The binder covers a largely hydrophobic stretch of helix and loop on a DUF3368 domain-containing protein from Cyanophyceae. It is a nanobody, numbered here sequentially along its chain.

Target: MIDEQLGRQIAIEHNLKITGILGILIEAKRQGFIPLVKPILDDLINIAQFWVNPSLYNRILSIVRES

Starting binder: QVQLVESGGGLVQAGGSLRLSCAVSGRTFSIIYLGWFRQAPGKEREFVAGILGMSNRTYVADSAKGRFTISRDNAKNSVYLQMDSLKPEDTALYYCAALVIRPNILSLVLRLSAYWGQGTQVTVSS

A model of the two together, with the target as the first chain:
Amino acid sequence: MIDEQLGRQIAIEHNLKITGILGILIEAKRQGFIPLVKPILDDLINIAQFWVNPSLYNRILSIVRES
Amino acid sequence: QVQLVESGGGLVQAGGSLRLSCAVSGRTFSIIYLGWFRQAPGKEREFVAGILGMSNRTYVADSAKGRFTISRDNAKNSVYLQMDSLKPEDTALYYCAALVIRPNILSLVLRLSAYWGQGTQVTVSS
Repeated sequence: MIDEQLGRQIAIEHNLKITGILGILIEAKRQGFIPLVKPILDDLINIAQFWVNPSLYNRILSIVRES
Repeated sequence: QVQLVESGGGLVQAGGSLRLSCAVSGRTFSIIYLGWFRQAPGKEREFVAGILGMSNRTYVADSAKGRFTISRDNAKNSVYLQMDSLKPEDTALYYCAALVIRPNILSLVLRLSAYWGQGTQVTVSS
């Protein structure tokens, strides 16, 4: 099942930096776990107070085609 | 450490309603996303509806728009899928999945983990 593979991938990366978290979100969308990255990313920035460089933010949204 | 348990499935006639529940257990976690999914025999798993844990914004798949509503009860740590105007093509195993962030006040590291429930069967007869 797709969830087992995603679960193992996340478990291997126990101590994630912000870049790793963004990579997990991209992969979660690719595997159909989440329908959209942008709303989650925005919540992390605006509510959880994560700092994401504006050019990286735009790059991530371009990669997942949510620009 | 985090468990998702679905309930509320069953047999219902077309046009009827069901309310599914996803109970989240475990401590010291924050749900950043919870989604409902379904899989009918011989078909790929598909997204049904989702809710963002921080903002409570909701998303519903086109096939369910206007008929299904996702909502949340923070006091019970539960998420619900209200399914109205059910059709035979809604017959599937329904399961919830969540992305959970584990805040650690003694650590600068955030952990993002995915969890799946075991599912609850919904059968819609004509």

At the outset, binder F37, A97, L99, A114 and W116 surround target F33, while CDR2 reaches toward target P39, D43 and I47. Every structure and outcome here is a computed prediction, with no assay behind it. Each mutant is built on and compared with the reference, the best design so far.

## Mutant 1

Q: How does binding shift, if at all, with Y33Q and Y59S?

A: Predicted binding shifts downward. In the reference, Y33 in CDR1 lies against target I34, P35 and I40, and Y59 in CDR2 against target L36 and P39. The mutant cannot be placed reliably, perhaps because smaller polar groups cover this greasy patch poorly.

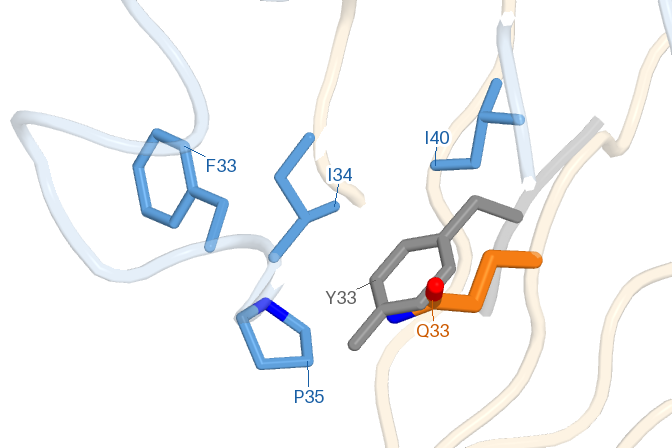
Y33Q near target F33, I34, P35 and I40, with the old side chain gray, the new one orange and target residues blue. These views use one predicted model apiece and draw its polar contacts as dashes; some don't hold up in repeat predictions, and the text doesn't count them.

## Mutant 2

Q: Does L52H make the association less stable?

A: Yes, it is predicted to be less stable. L52 in CDR2 rests on target P39, and a more polar, rigid histidine may fit poorly there, though the mutant's pose is too uncertain to tell.

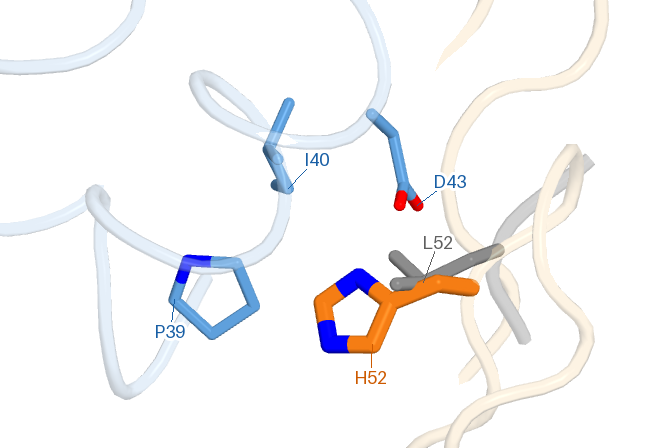
L52H near target P39, I40 and D43.

## Mutant 3

Q: Do Y33I and L110M improve binding, or are they a liability?

A: They're a predicted liability. The ring at 33 goes, as does the CDR3 leucine touching target F50, and no dependable pose emerges. Both replacements are hydrophobic, so shape may matter too.

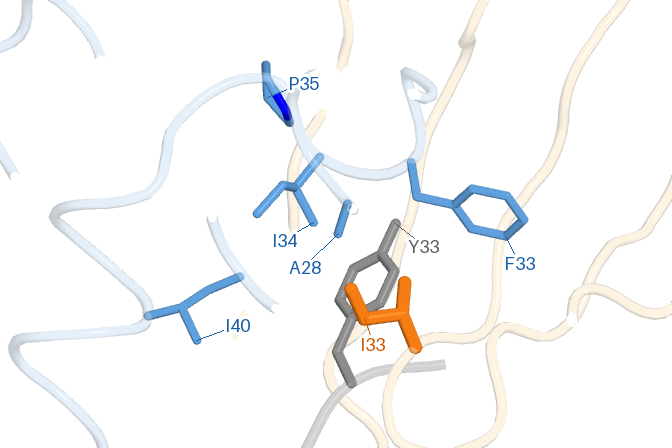
Y33I near target F33, I34, P35 and I40.

## Mutant 4

Q: Would V109T leave the binder binding any differently?

A: No, essentially no differently in the model. V109 in CDR3 has no lasting contact, and the similarly sized threonine meets target E13 without clear benefit.

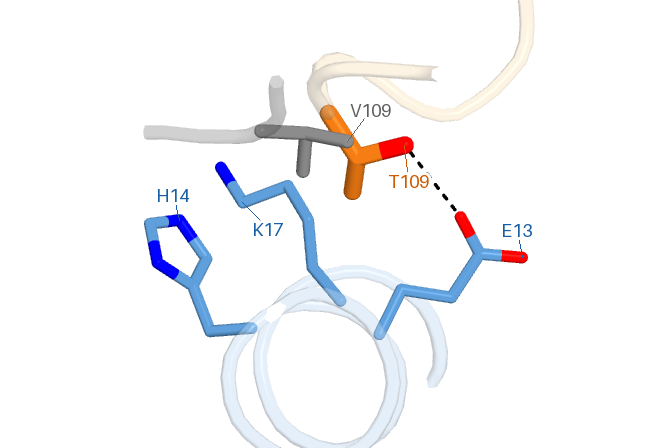
V109T near target E13, H14 and K17, with the old binder overlaid on the new pose.

## Mutant 5

Q: Would M54L and P103L tighten or loosen the grip?

A: Tighten it, the prediction says, and both enter the reference. In CDR2, L54 keeps methionine's contacts with target D43 and I47 and trades A48 for L44. Position 103 in CDR3 has no persistent contact either way. Snugger packing or a loop freed from proline could each explain the gain.

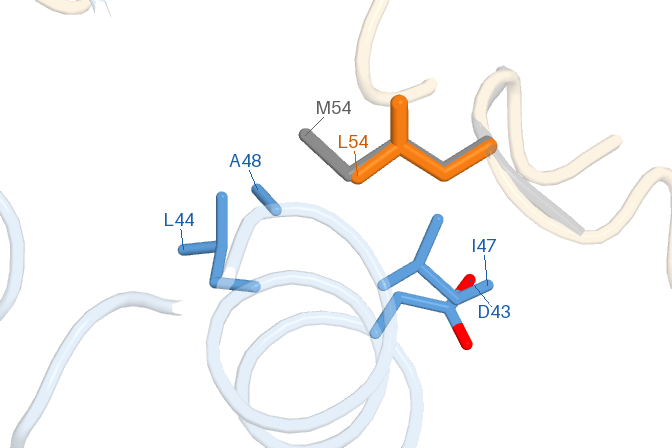
M54L near target D43, L44, I47 and A48, with the old binder overlaid on the new pose.

## Mutant 6

Q: What's the verdict on L52I and L112F: tighter, looser or the same?

A: Much looser, as modelled. L52 sits on target P39 and I40, and L112 in CDR3 on target I21, I24 and L25. Altered branching or added bulk may spoil the fit, but there is no trustworthy pose to check.

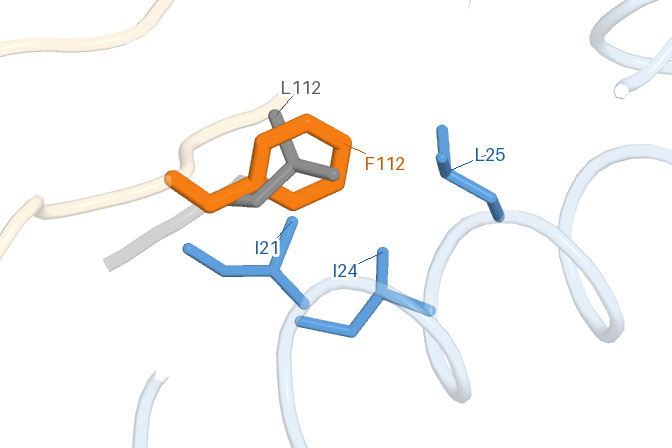
L112F near target I21, I24 and L25.

## Mutant 7

Q: How does binding shift with R57N and L110S?

A: It shifts downward in the prediction. Neutral asparagine loses the salt bridge from R57 in CDR2 to target D43. L110 leans on target A11 and F50, whereas little serine only grazes F50. Either loss could be responsible.

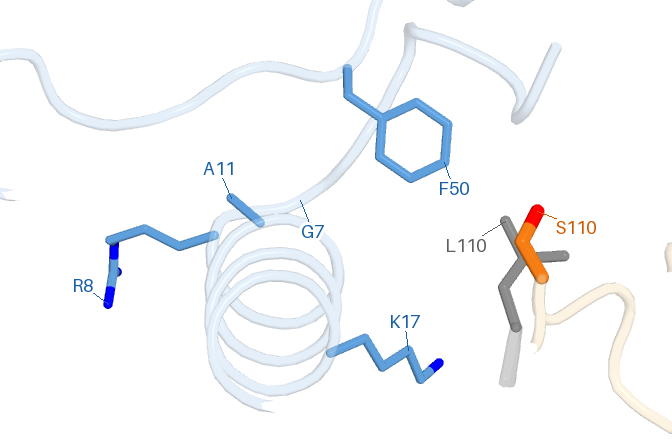
L110S near target A11 and F50.

## Mutant 8

Q: Do L52T, R57K and V109T destabilize the association?

A: Yes, computed stability falls. T52 only brushes target P39, I40 and D43, K57 keeps the charge but loses the bridge to D43, and T109 skims target K17. Binder Y33 also leaves target F33, and new contacts from binder I32 and Y59 apparently don't compensate.

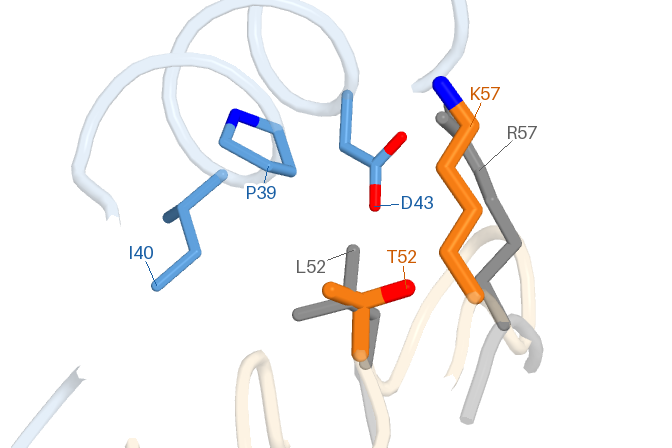
L52T and R57K near target P39, I40 and D43.

## Mutant 9

Q: Is L112N an improvement or a liability?

A: It improves predicted binding and joins the reference. Asparagine gives up leucine's hold on target I21, I24 and L25, but the pose shifts: binder I32 gains target I40, I101 gains I21, and I105 gains K17. This rearrangement seems to outweigh the losses, which include binder Y33 on target F33 and L52 on I40.

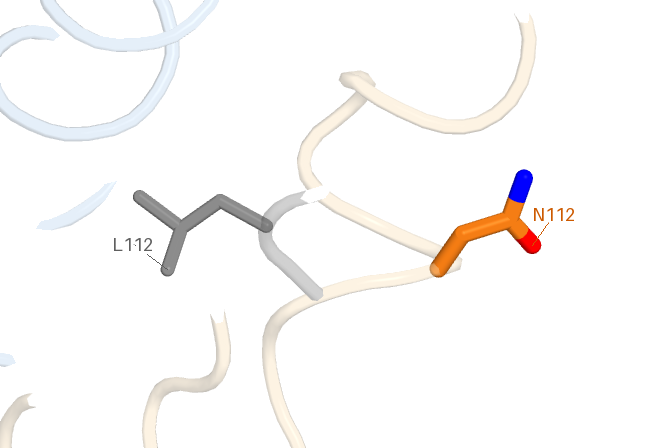
L112N, with the old binder overlaid on the new pose and no target residue close enough to draw.

## Mutant 10

Q: Would I32L, R57K and L110F change how the binder binds?

A: Yes, it is expected to bind more strongly, and all three stay. L32 in CDR1 adds target L44 to I40. L110 by now faces target E27, A28 and Q31, and the broader phenylalanine also reaches F33. Binder L99 gains target I24 and A28, while position 57 is unengaged before and after. Fuller hydrophobic packing is the likely reason.

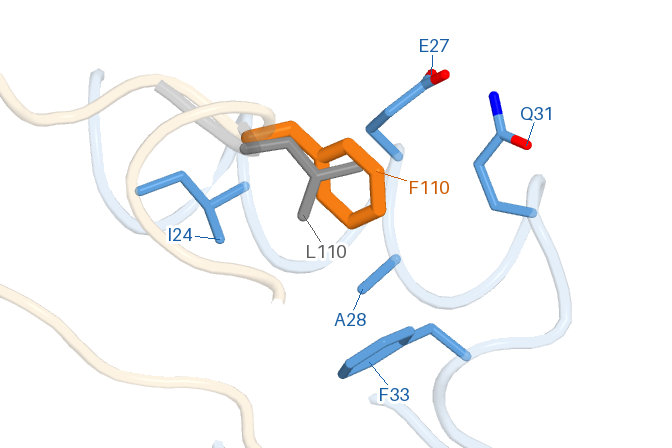
L110F near target E27, A28, Q31 and F33.

## Mutant 11

Q: Would Y33R and Y115L tighten or loosen the grip?

A: Loosen it greatly, by prediction, leaving no credible pose. Y115 in CDR3 only grazes target F33, so the likelier cause is putting a charge where Y33 covers nonpolar target I34, P35 and I40.

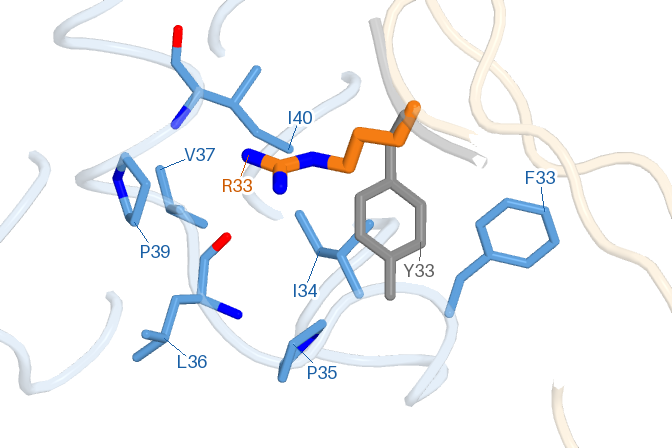
Y33R near target I34, P35 and I40, with the mutant overlaid on the earlier pose.

## Mutant 12

Q: Tighter, looser or the same with L52T and I105A?

A: Tighter in the model, and both carry forward. T52 swaps firm contact with target P39 for light touches on P39, I40 and D43, while A105 in CDR3 releases target L16 and K17. Binder Y59 gains target L36 and L103 gains a backbone hydrogen bond to K17, though binder L54 and L108 lose contacts. L52T also appears in mutant 8, so its value may depend on context.

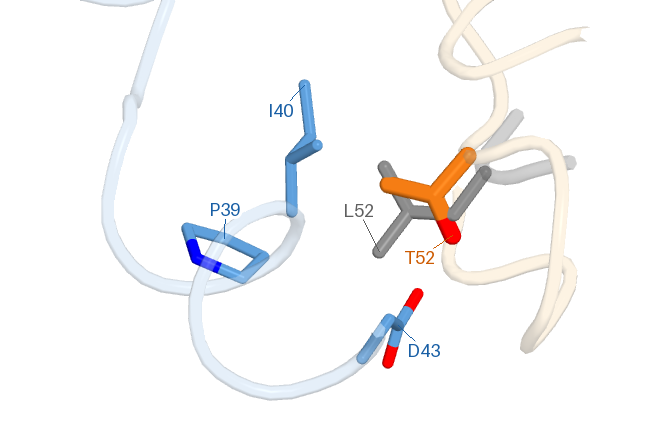
L52T near target P39, I40 and D43.

## Mutant 13

Q: Which way does binding shift with S55V, A97S and S113F?

A: Sharply downward, as computed. S55 in CDR2 hydrogen-bonds to target D43 through backbone and side chain, whereas valine merely rests against it, plausibly leaving the carboxylate unsatisfied. In CDR3, positions 97 and 113 keep target F33 and I24 respectively, but L108 loses K17.

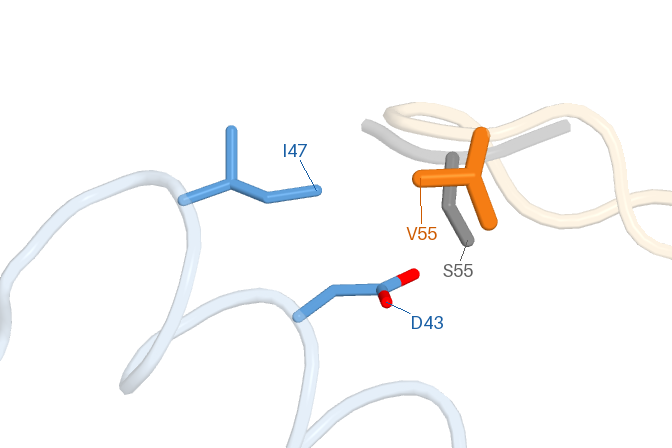
S55V near target D43 and I47.

## Mutant 14

Q: Do V109T and N112K make the association less stable?

A: No, predicted stability is about the same. Position 109 still skims target I24, and lysine at 112, like asparagine, finds no regular partner.

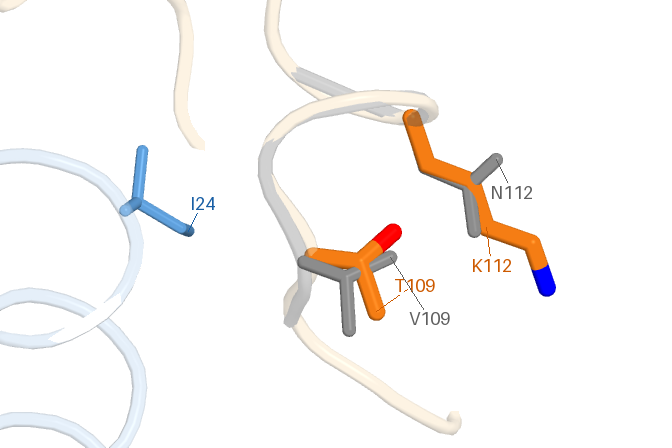
V109T and N112K near target I24.

## Mutant 15

Q: Do S30G, L106E and S107D help or hurt binding?

A: They're a large predicted liability. None of these CDR1 and CDR3 positions holds the target before or after, suggesting an indirect effect on loop shape or charge. Binder N112 gains target I24, but L99 loses I24 and A28, and L103 loses its bond to K17.

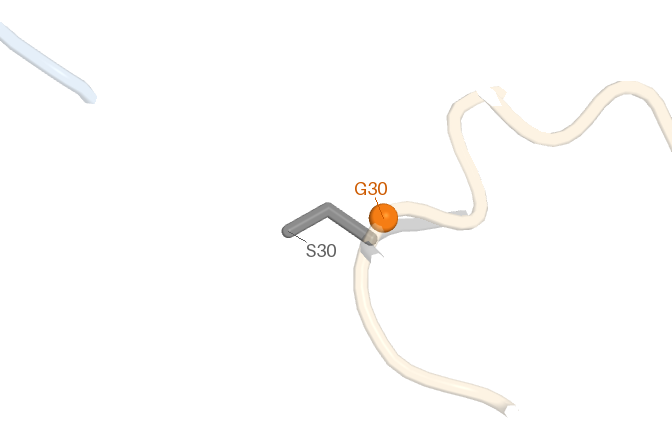
S30G, with no target residue close enough to draw.

## Mutant 16

Q: Would V109A and Y115D make any difference to binding?

A: Yes, the mutant is predicted to bind far more weakly. Light touches on target I24 and F33 vanish and the pose moves. Binder L99 loses target I24 and A28, and I101 trades I21 for F50. Despite other new contacts, CDR3 may have lost support it needs.

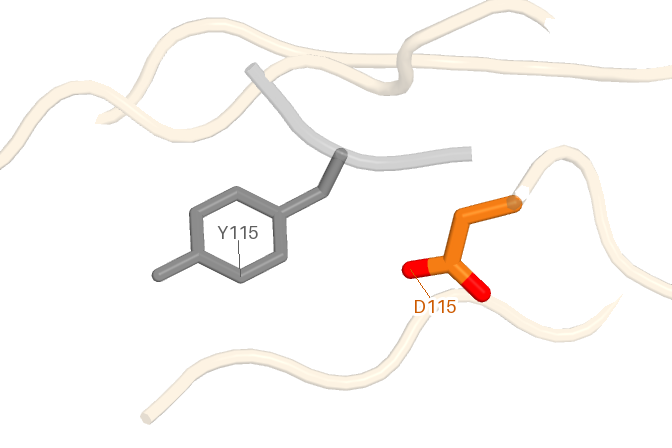
Y115D, with the old binder overlaid on the new pose and no target residue close enough to draw.

## Mutant 17

Q: Would L106E alone tighten or loosen the grip?

A: Neither, the model suggests. Position 106 stays clear of the target, and binder L103's bond to target K17 disappears at little cost. Neither change alone seems to explain mutant 15.

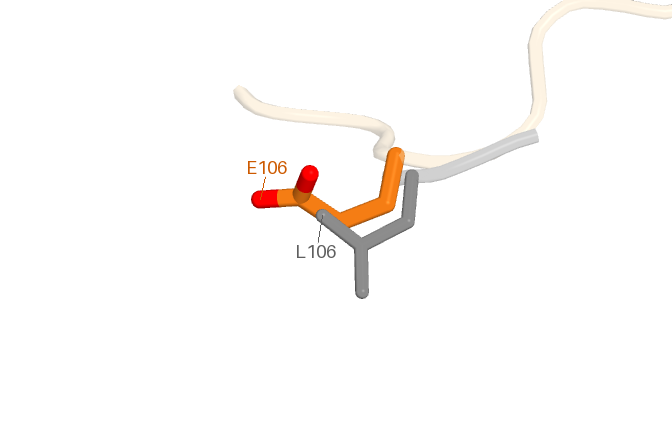
L106E, with no target residue close enough to draw.

## Mutant 18

Q: What's the verdict on V109T in the current reference?

A: About the same predicted binding. Threonine brushes target I24 just as valine does, so this marginal contact appears to tolerate a hydroxyl.

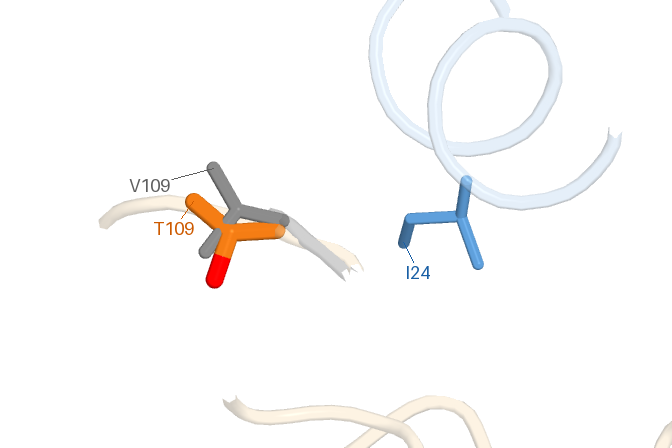
V109T near target I24.

## Mutant 19

Q: How does binding shift, if at all, with A105Q and V109T?

A: It doesn't shift appreciably in the prediction. The longer Q105 just reaches target K17, T109 still grazes I24, and binder L108 gains I24, all without evident benefit.

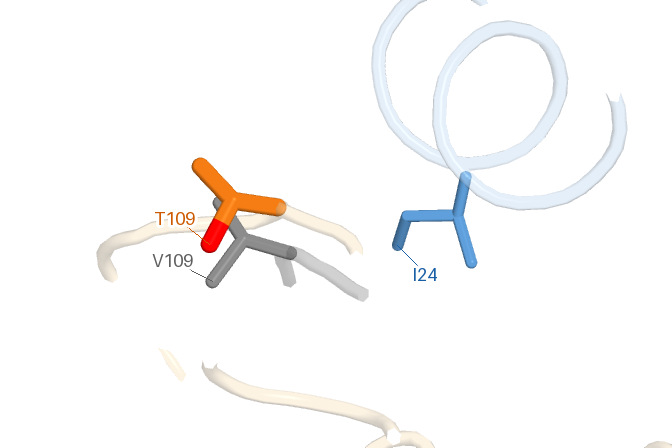
V109T near target I24.

## What this target wants

The best design overall is mutant 12, carrying I32L, L52T, M54L, R57K, P103L, I105A, L110F and L112N. It is predicted to bind far better than the start, with a confidently modelled interface.

Final binder: QVQLVESGGGLVQAGGSLRLSCAVSGRTFSILYLGWFRQAPGKEREFVAGITGLSNKTYVADSAKGRFTISRDNAKNSVYLQMDSLKPEDTALYYCAALVIRLNALSLVFRNSAYWGQGTQVTVSS

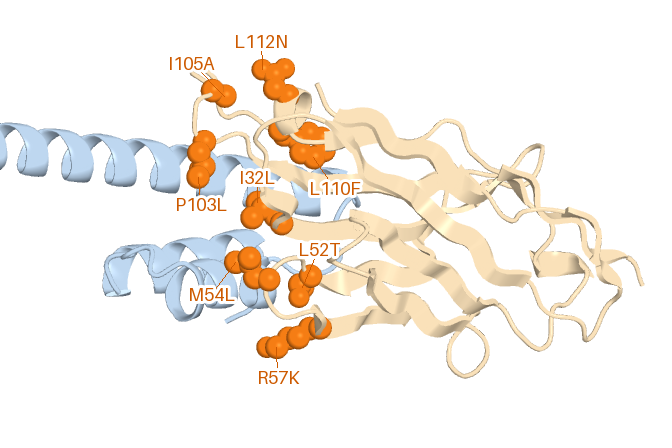
The final complex, with the target pale blue, the binder pale orange and side chains that differ from the start as orange spheres.

The predictions favor a hydrophobic enclosure for target F33, built from binder F37, A97, L99, F110, A114 and W116. They favor aromatics over target I34 to I40 (binder Y33, F47 and Y59), aliphatic side chains against the helices (binder L32, L54, L99, I101 and L108), and a small hydrogen-bond donor, binder S55, facing target D43. Binder 112 does better with asparagine or lysine than with leucine, while 105, 106 and 109 tolerate some polar substitutions.

The predictions argue against histidine at binder 52 and against replacing Y33, S55 or Y115, although those three change only alongside other substitutions. They also caution against assuming that positions away from the target are free to change, since the loops can rearrange around them.